The surface that the binder covers on this target, a HEPN AbiU2-like domain-containing protein from Pseudomonas, combines stretches of helix with a loop. Both parts mix aromatic rings with acidic side chains. The binder is a nanobody of 115 residues, numbered sequentially rather than by an antibody scheme.

Target sequence: MGELDLNGSRGYFKDLAGPAFDDFWCAYQADRPLDRRNFSLVYRRLIAACMLLNHFSDKIAAEFWPGVKKGEDRLKKLEPLIEAVSPAALLKLNACRHFSNDLKHVANKLHSFGSRPRNPGYDDPGEHDVFCFFMKYQDKADPVDLCIAAGDAFNFWRGYYSHEFRL

Starting nanobody: QVQLVESGGGLVQAGGSLRLSCAASGFTFGSVAMAWYRQAPGKEREWVAAISPSGGSTKYADSVKGRFTISRDNAKNTVYLQMNSLKPEDTAVYYCYVYYPTDYWGQGTQVTVSA

Every structure and outcome here is computed rather than measured, so effects on binding, however reasonable, remain predictions.

At the start, the binder's CDR3 lies against the target's helices, around F21, W25, F154 and R158, while CDR1 reaches the target's D22 and C26. The target's loop, including Y122, D124 and P125, meets residues from all three CDRs and the framework. Each round makes its swaps in the best design so far and is compared with it.

## Round 1: Y104P

Swapping Y104P in CDR3 ranks far lower than the start. The binder's tyrosine hydrogen-bonds to the target's R158, and with proline there is no reliable placement of the nanobody. Proline has no polar group on its side chain and restricts the backbone, either of which could explain the loss. The starting design stays.

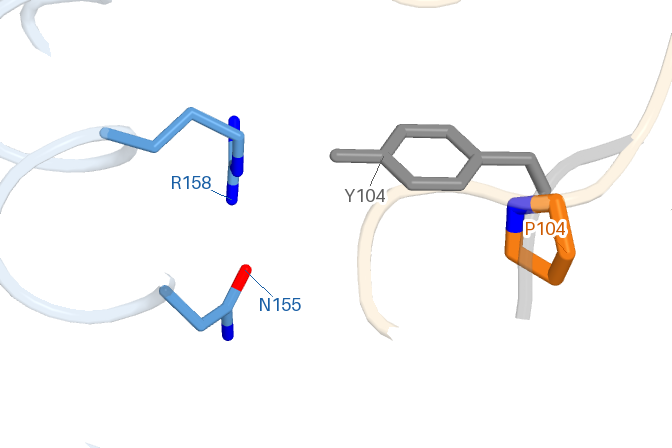
Y104P laid onto the earlier pose near target N155 and R158, with the old side chain gray, the new one orange and target residues blue. The close-ups each come from a single predicted structure, whose polar contacts are dashed; only those that persist from model to model count as bonds in the text.

## Round 2: I51Y and Y100V

With I51Y in CDR2 and Y100V in CDR3, the design ranks far worse and is dropped. The binder's I51 only grazes the target's P125, whereas Y100 rests against the target's F21 and W25 and hydrogen-bonds to D22. Valine offers neither ring nor hydroxyl, a plausible reason why the pose becomes uncertain, though the extra bulk at 51 may contribute.

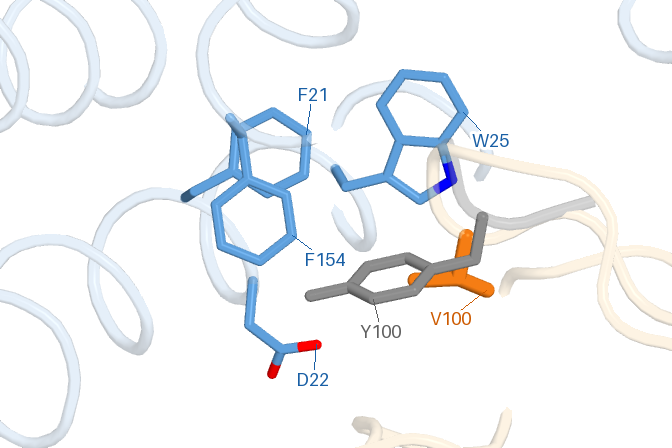
Y100V laid onto the earlier pose beside target F21, D22, W25 and F154.

## Round 3: A33V and T102V

The pair A33V in CDR1 and T102V in CDR3 ranks higher and is carried forward. Alanine hardly reaches the target's N119 and Y122, but valine fits against Y122, D123 and D124. At 102, a faint contact with the target's N155 becomes a close one. Both valines seem to fill space with nonpolar surface, and their contributions cannot be separated.

The framework also engages: the binder's Y37 meets the target's G121, and W47 lies against the target's P120 and hydrogen-bonds to its backbone. In exchange, the binder's S31 loosens from target C26, A50 from target P125, and K59 loses its bond to the target's D124 backbone.

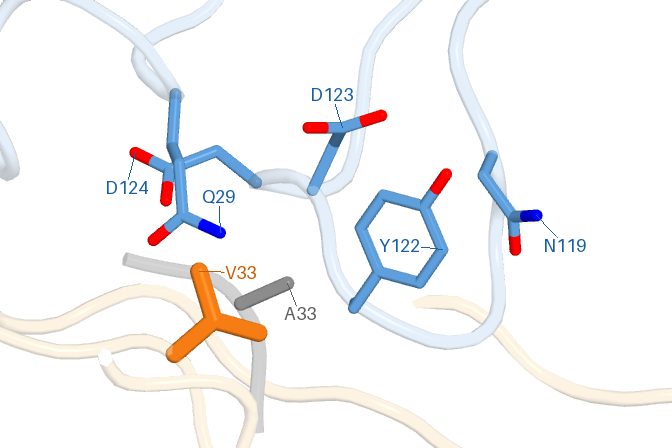
A33V beside target Q29, N119, Y122, D123 and D124.

## Round 4: Y97L and P101L

Two CDR3 swaps, Y97L and P101L, together rank far lower and are discarded. The binder's Y97 leans on the target's Y122, and P101 nestles among the target's F21, W25, G151, F154 and N155. The variant cannot be placed with confidence. Leucine keeps the hydrophobic character but matches neither a flat ring nor a compact, rigid one, which suggests that shape matters at one or both sites.

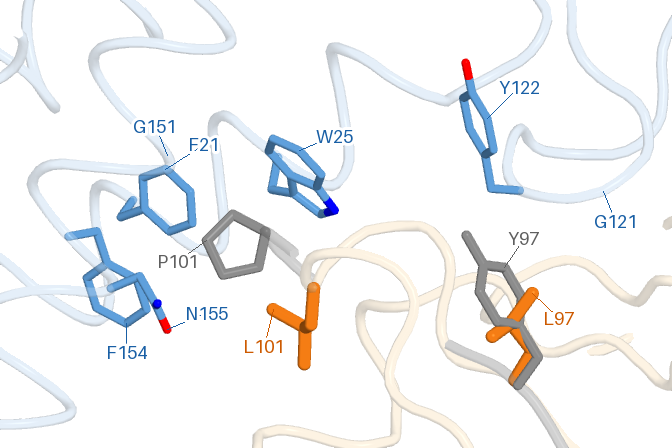
Y97L and P101L laid onto the earlier pose, with target F21, W25, Y122 and F154.

## Round 5: S31K and Y99K

Introducing S31K in CDR1 and Y99K in CDR3 gives a design that ranks better, and both lysines are kept. The binder's S31 only brushes the target's D22 and C26, while lysine forms a salt bridge with D23. At 99, lysine gives up the tyrosine's packing against the target's W25 but retains the backbone hydrogen bond to it and the contact with Y122. Positive charge probably suits this acidic surface, although the round does not isolate either swap.

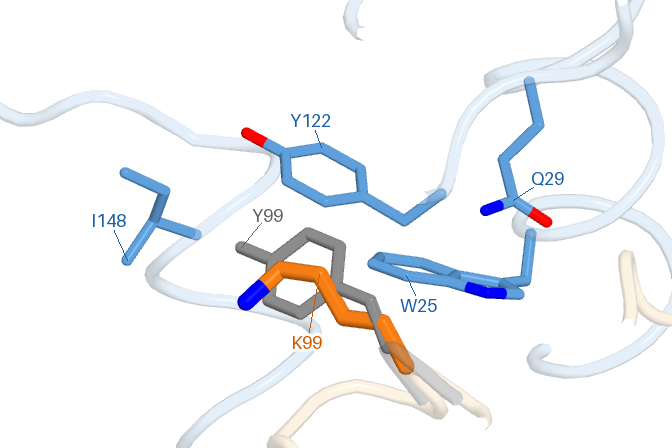
Y99K beside target W25, Q29, Y122 and I148.

## Round 6: S52V

S52V in CDR2 ranks far worse, so serine remains. It sits at the edge of contact with the target's D124 and P125, yet replacing it leaves no dependable pose. Such light contacts do not explain the loss. Valine branches next to the backbone and might crowd or distort CDR2.

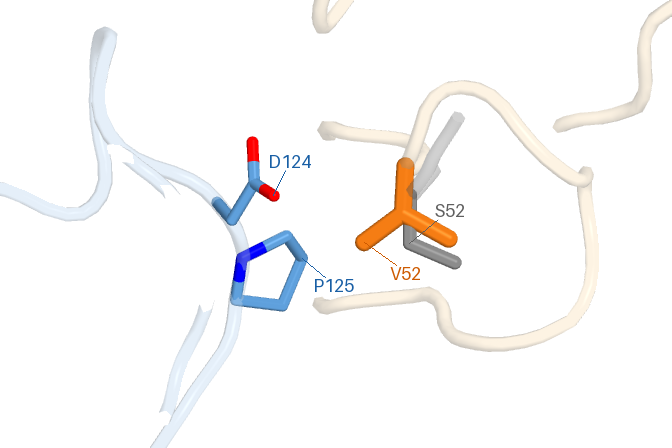
S52V beside target D124 and P125.

## Round 7: Y100M and P101F

The adjacent swaps Y100M and P101F rank far lower and are set aside. In the best design so far, the binder's Y100 hydrogen-bonds to the target's D22 and lies against D22, W25 and F154, with P101 seated beside it. Methionine cannot replace the hydroxyl, and phenylalanine may be too large for the proline's niche. Either could account for the unresolved pose.

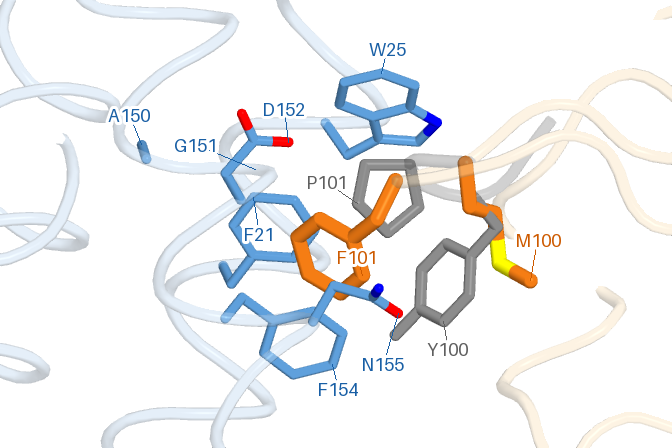
Y100M and P101F laid onto the earlier pose, with target F21, W25, G151 and F154.

## Round 8: Y104E

With Y104E, the design ranks far worse, and the tyrosine stays. The binder's Y104 now hydrogen-bonds to the target's N155 as well as R158. Glutamate could in principle pair with the arginine, but no credible pose emerges. Since both proline and glutamate fail, the position may need the reach and ring of tyrosine along with its polar tip.

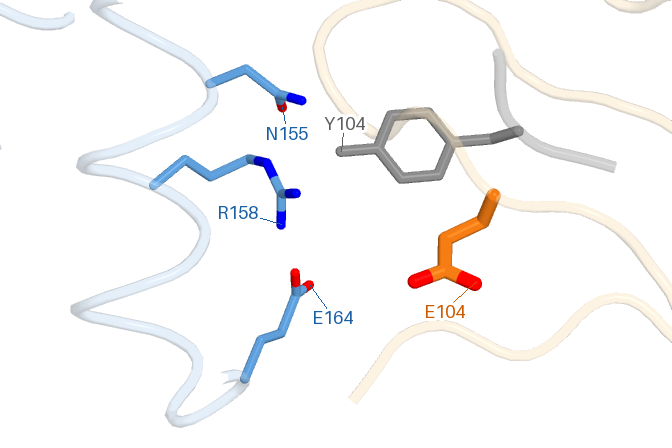
Y104E near target N155, R158 and E164.

## Round 9: K31S and V102S

Placing serines at two sites, K31S and V102S, ranks lower and is not kept. The binder's S31 touches the target's D22 but loses the salt bridge to D23. S102 trades packing against the target's N155 for a hydrogen bond to it, and the binder's Q1 gains contact with the target's E164. The new contacts apparently do not make up for those removed.

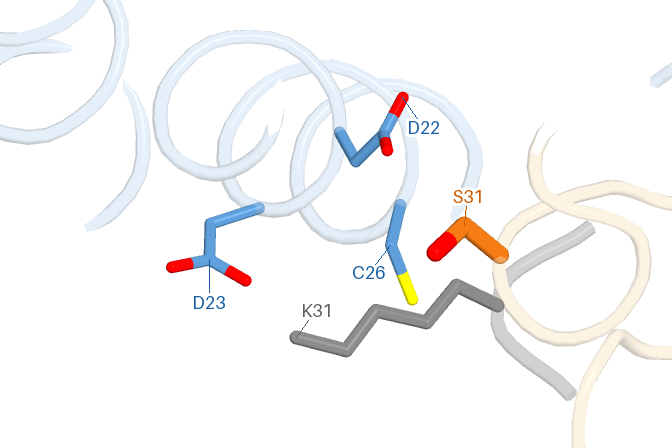
K31S beside target D22, D23 and C26.

## Round 10: K99I

The single swap K99I ranks far worse and is rejected. The binder's lysine lies along the target's Y122 while its backbone bonds to W25, and with isoleucine the placement becomes doubtful. Tyrosine and lysine both support that bond, so isoleucine's shorter reach or its branching near the backbone may be the obstacle.

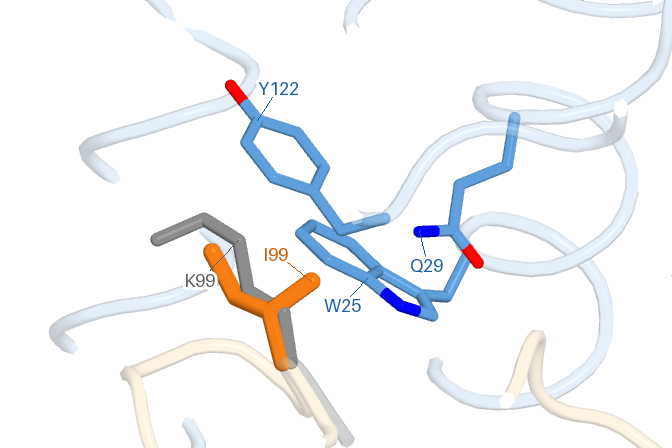
K99I near target W25, Q29 and Y122.

## Round 11: K31H and K99Y

Combining K31H with K99Y ranks far lower, and the lysines remain. Histidine, shorter and mostly uncharged, only skims the target's D22, D23 and C26. Tyrosine keeps the backbone bond and the contact with the target's Y122 and again lies against W25, while the binder's P53 meets the target's D124. The missing salt bridge is a likely cause, but the charge lost at 99 may also count.

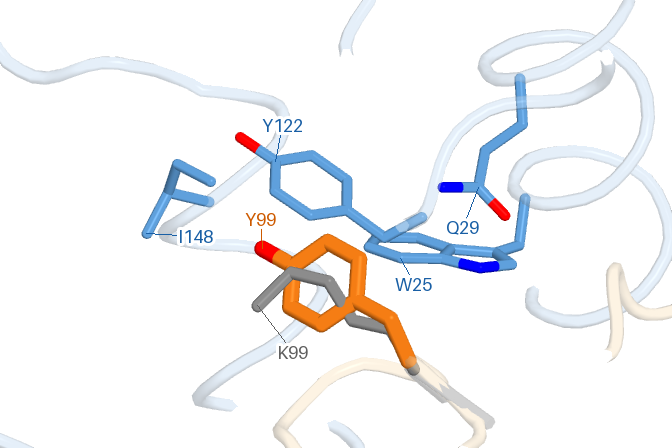
K99Y beside target W25, Q29, Y122 and I148.

## Round 12: S57T and P101F

S57T in CDR2, together with P101F, ranks far worse, and neither is adopted. The binder's S57 rests against the target's P125, and P101 sits among the target's helical residues, including F21, W25 and F154. The variant finds no trustworthy pose. Every replacement of P101 so far has had this result, which points to the proline, but each comes with a second swap.

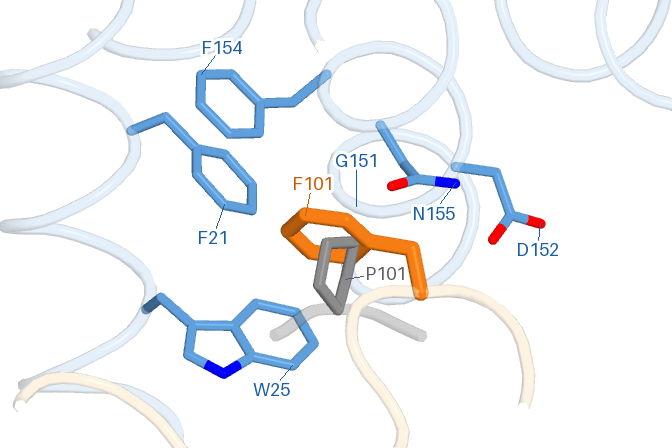
P101F near target F21, W25, G151, F154 and N155.

## Round 13: S52H and K59Y

The CDR2 pair S52H and K59Y ranks lower and is left behind. Histidine reaches much further than serine, touching the target's A30 and D31 and bonding to the backbone of D31 and P125. Tyrosine exchanges the lysine's contact with target P125 for contacts with target G126 and D31, including a hydrogen bond to the latter.

Elsewhere, the binder's K31 gains target C26, and its W47 and A50 gain target P125. However, the binder's V33 loses target Y122 and D123, and W47 loses its bond to the target's P120 backbone. The added contacts seem to come at the expense of a more valuable fit to the loop.

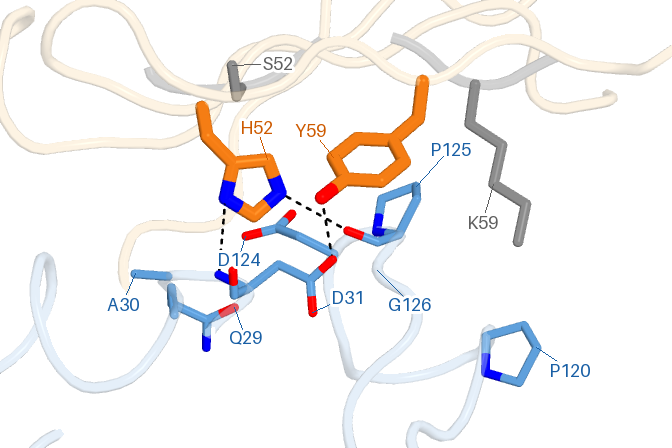
S52H and K59Y, with target A30, D31, P125 and G126.

## Round 14: S52G

On its own, S52G ranks higher and joins the best design so far. Glycine, like serine, scarcely meets the target's D124 and P125, but the binder's nearby S57 gains a hydrogen bond to D124. The benefit therefore looks indirect: removing a side chain may give CDR2 room or freedom to settle against the loop, which neither valine nor histidine would offer.

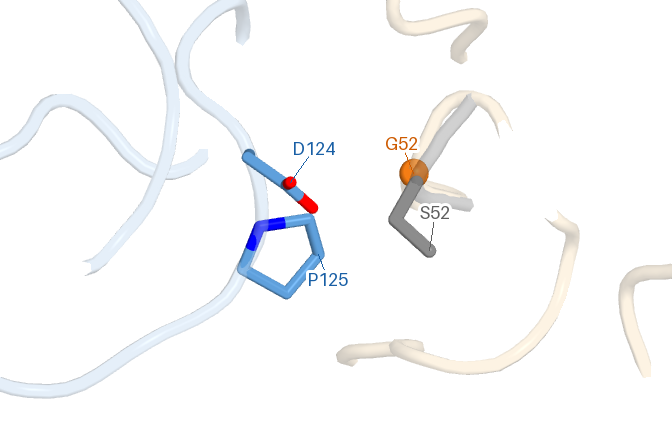
S52G beside target D124 and P125.

## Round 15: S57R and K99D

A design carrying S57R and K99D ranks far worse and is abandoned. The binder's S57 bonds to the target's D124 and touches P125, while K99 links the target's W25 and Y122. No secure pose survives. Arginine may be too long for the serine's place, and aspartate puts a short, negative side chain against an acidic target.

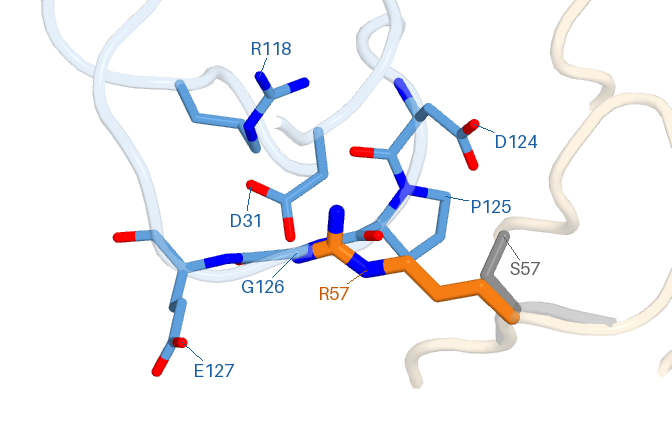
S57R laid onto the earlier pose, with target D31, D124, P125 and E127.

## Round 16: V33N and I51F

Swapping in V33N and I51F ranks far lower, leaving the best design so far unchanged. The binder's V33 fits against the target's Y122, D123 and D124, whereas I51 is only marginally in contact with P125. The pose is again uncertain. Asparagine may be too polar for the valine's role, or an aromatic ring at 51, also present in round 2, may disturb the nanobody itself.

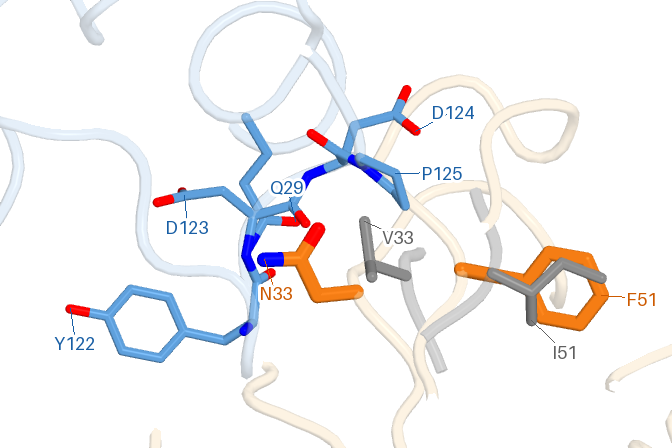
V33N and I51F laid onto the earlier pose, with target Y122, D123, D124 and P125.

## Round 17: K31S

Made alone, the reversion K31S ranks far worse, and lysine is retained. Serine touches the target's C26 in place of the salt bridge to D23, and the pose shifts. The binder's V33 moves from target Y122, D123 and D124 to P125, while its T28 meets target C26 and its W47 meets target D123. This isolates the value of K31 and suggests that its salt bridge helps hold the whole nanobody in register.

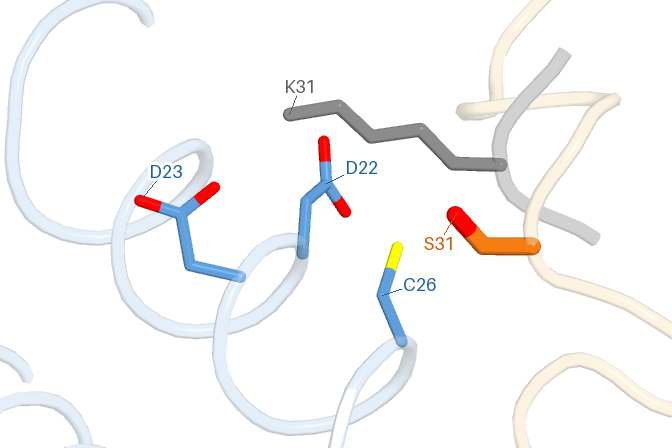
K31S near target D22, D23 and C26.

## Round 18: S57D

The swap S57D ranks far lower and is not taken up. Aspartate still touches the target's P125 but loses the hydrogen bond to D124, and a new contact between the binder's P53 and that residue does not compensate. The likely reason is that a hydroxyl can donate a hydrogen bond to a carboxylate, whereas a second carboxylate repels it.

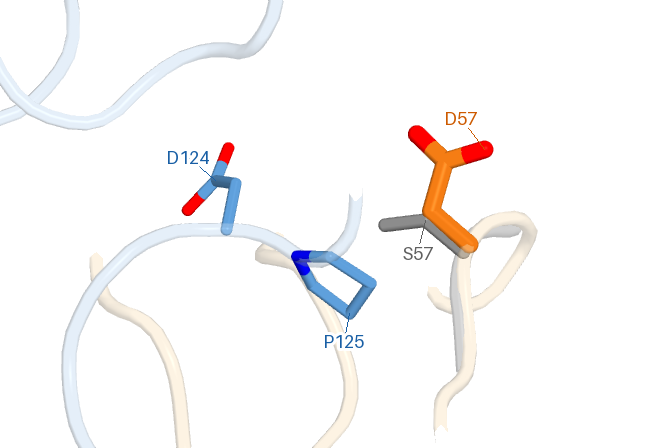
S57D beside target D124 and P125.

## What the target asks of a binder

The best design overall comes from round 14 and carries S31K, A33V, S52G, Y99K and T102V. It ranks far higher than the start, with a confidently predicted interface.

Final nanobody: QVQLVESGGGLVQAGGSLRLSCAASGFTFGKVVMAWYRQAPGKEREWVAAIGPSGGSTKYADSVKGRFTISRDNAKNTVYLQMNSLKPEDTAVYYCYVKYPVDYWGQGTQVTVSA

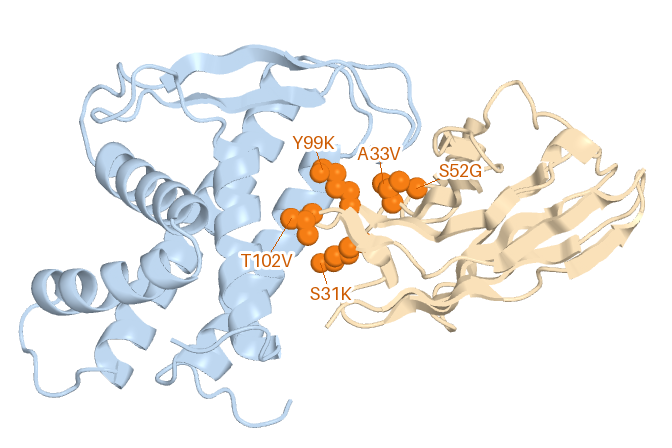
The final complex, with the target pale blue, the binder pale orange and side chains that differ from the start as orange spheres.

Against the target's helices, the predictions favor a CDR3 with tyrosine at 100 and compact proline at 101, both meeting F21, W25 and F154, although neither is tested alone. Single swaps support tyrosine at 104, bonding to the target's N155 and R158, and a long side chain such as lysine at 99. Valine at 102 adds packing against the target's N155. In CDR1, T28 bonds to the target's D22, and position 31 favors a positive charge that reaches D23.

Along the target's loop, the predictions favor valine at 33, glycine at 52 and a small hydrogen-bond donor, serine, at 57 facing D124. The binder's Y37, W47, K59 and Y97 complete the contact with the stretch from P120 to P125.

The models argue against negative charge at 57 or 104, branching near the backbone at 52 or 99, and removing the lysine at 31. Less certainly, they disfavor larger residues at 51 and 101, and new contacts that pull the binder's V33 away from the target's Y122.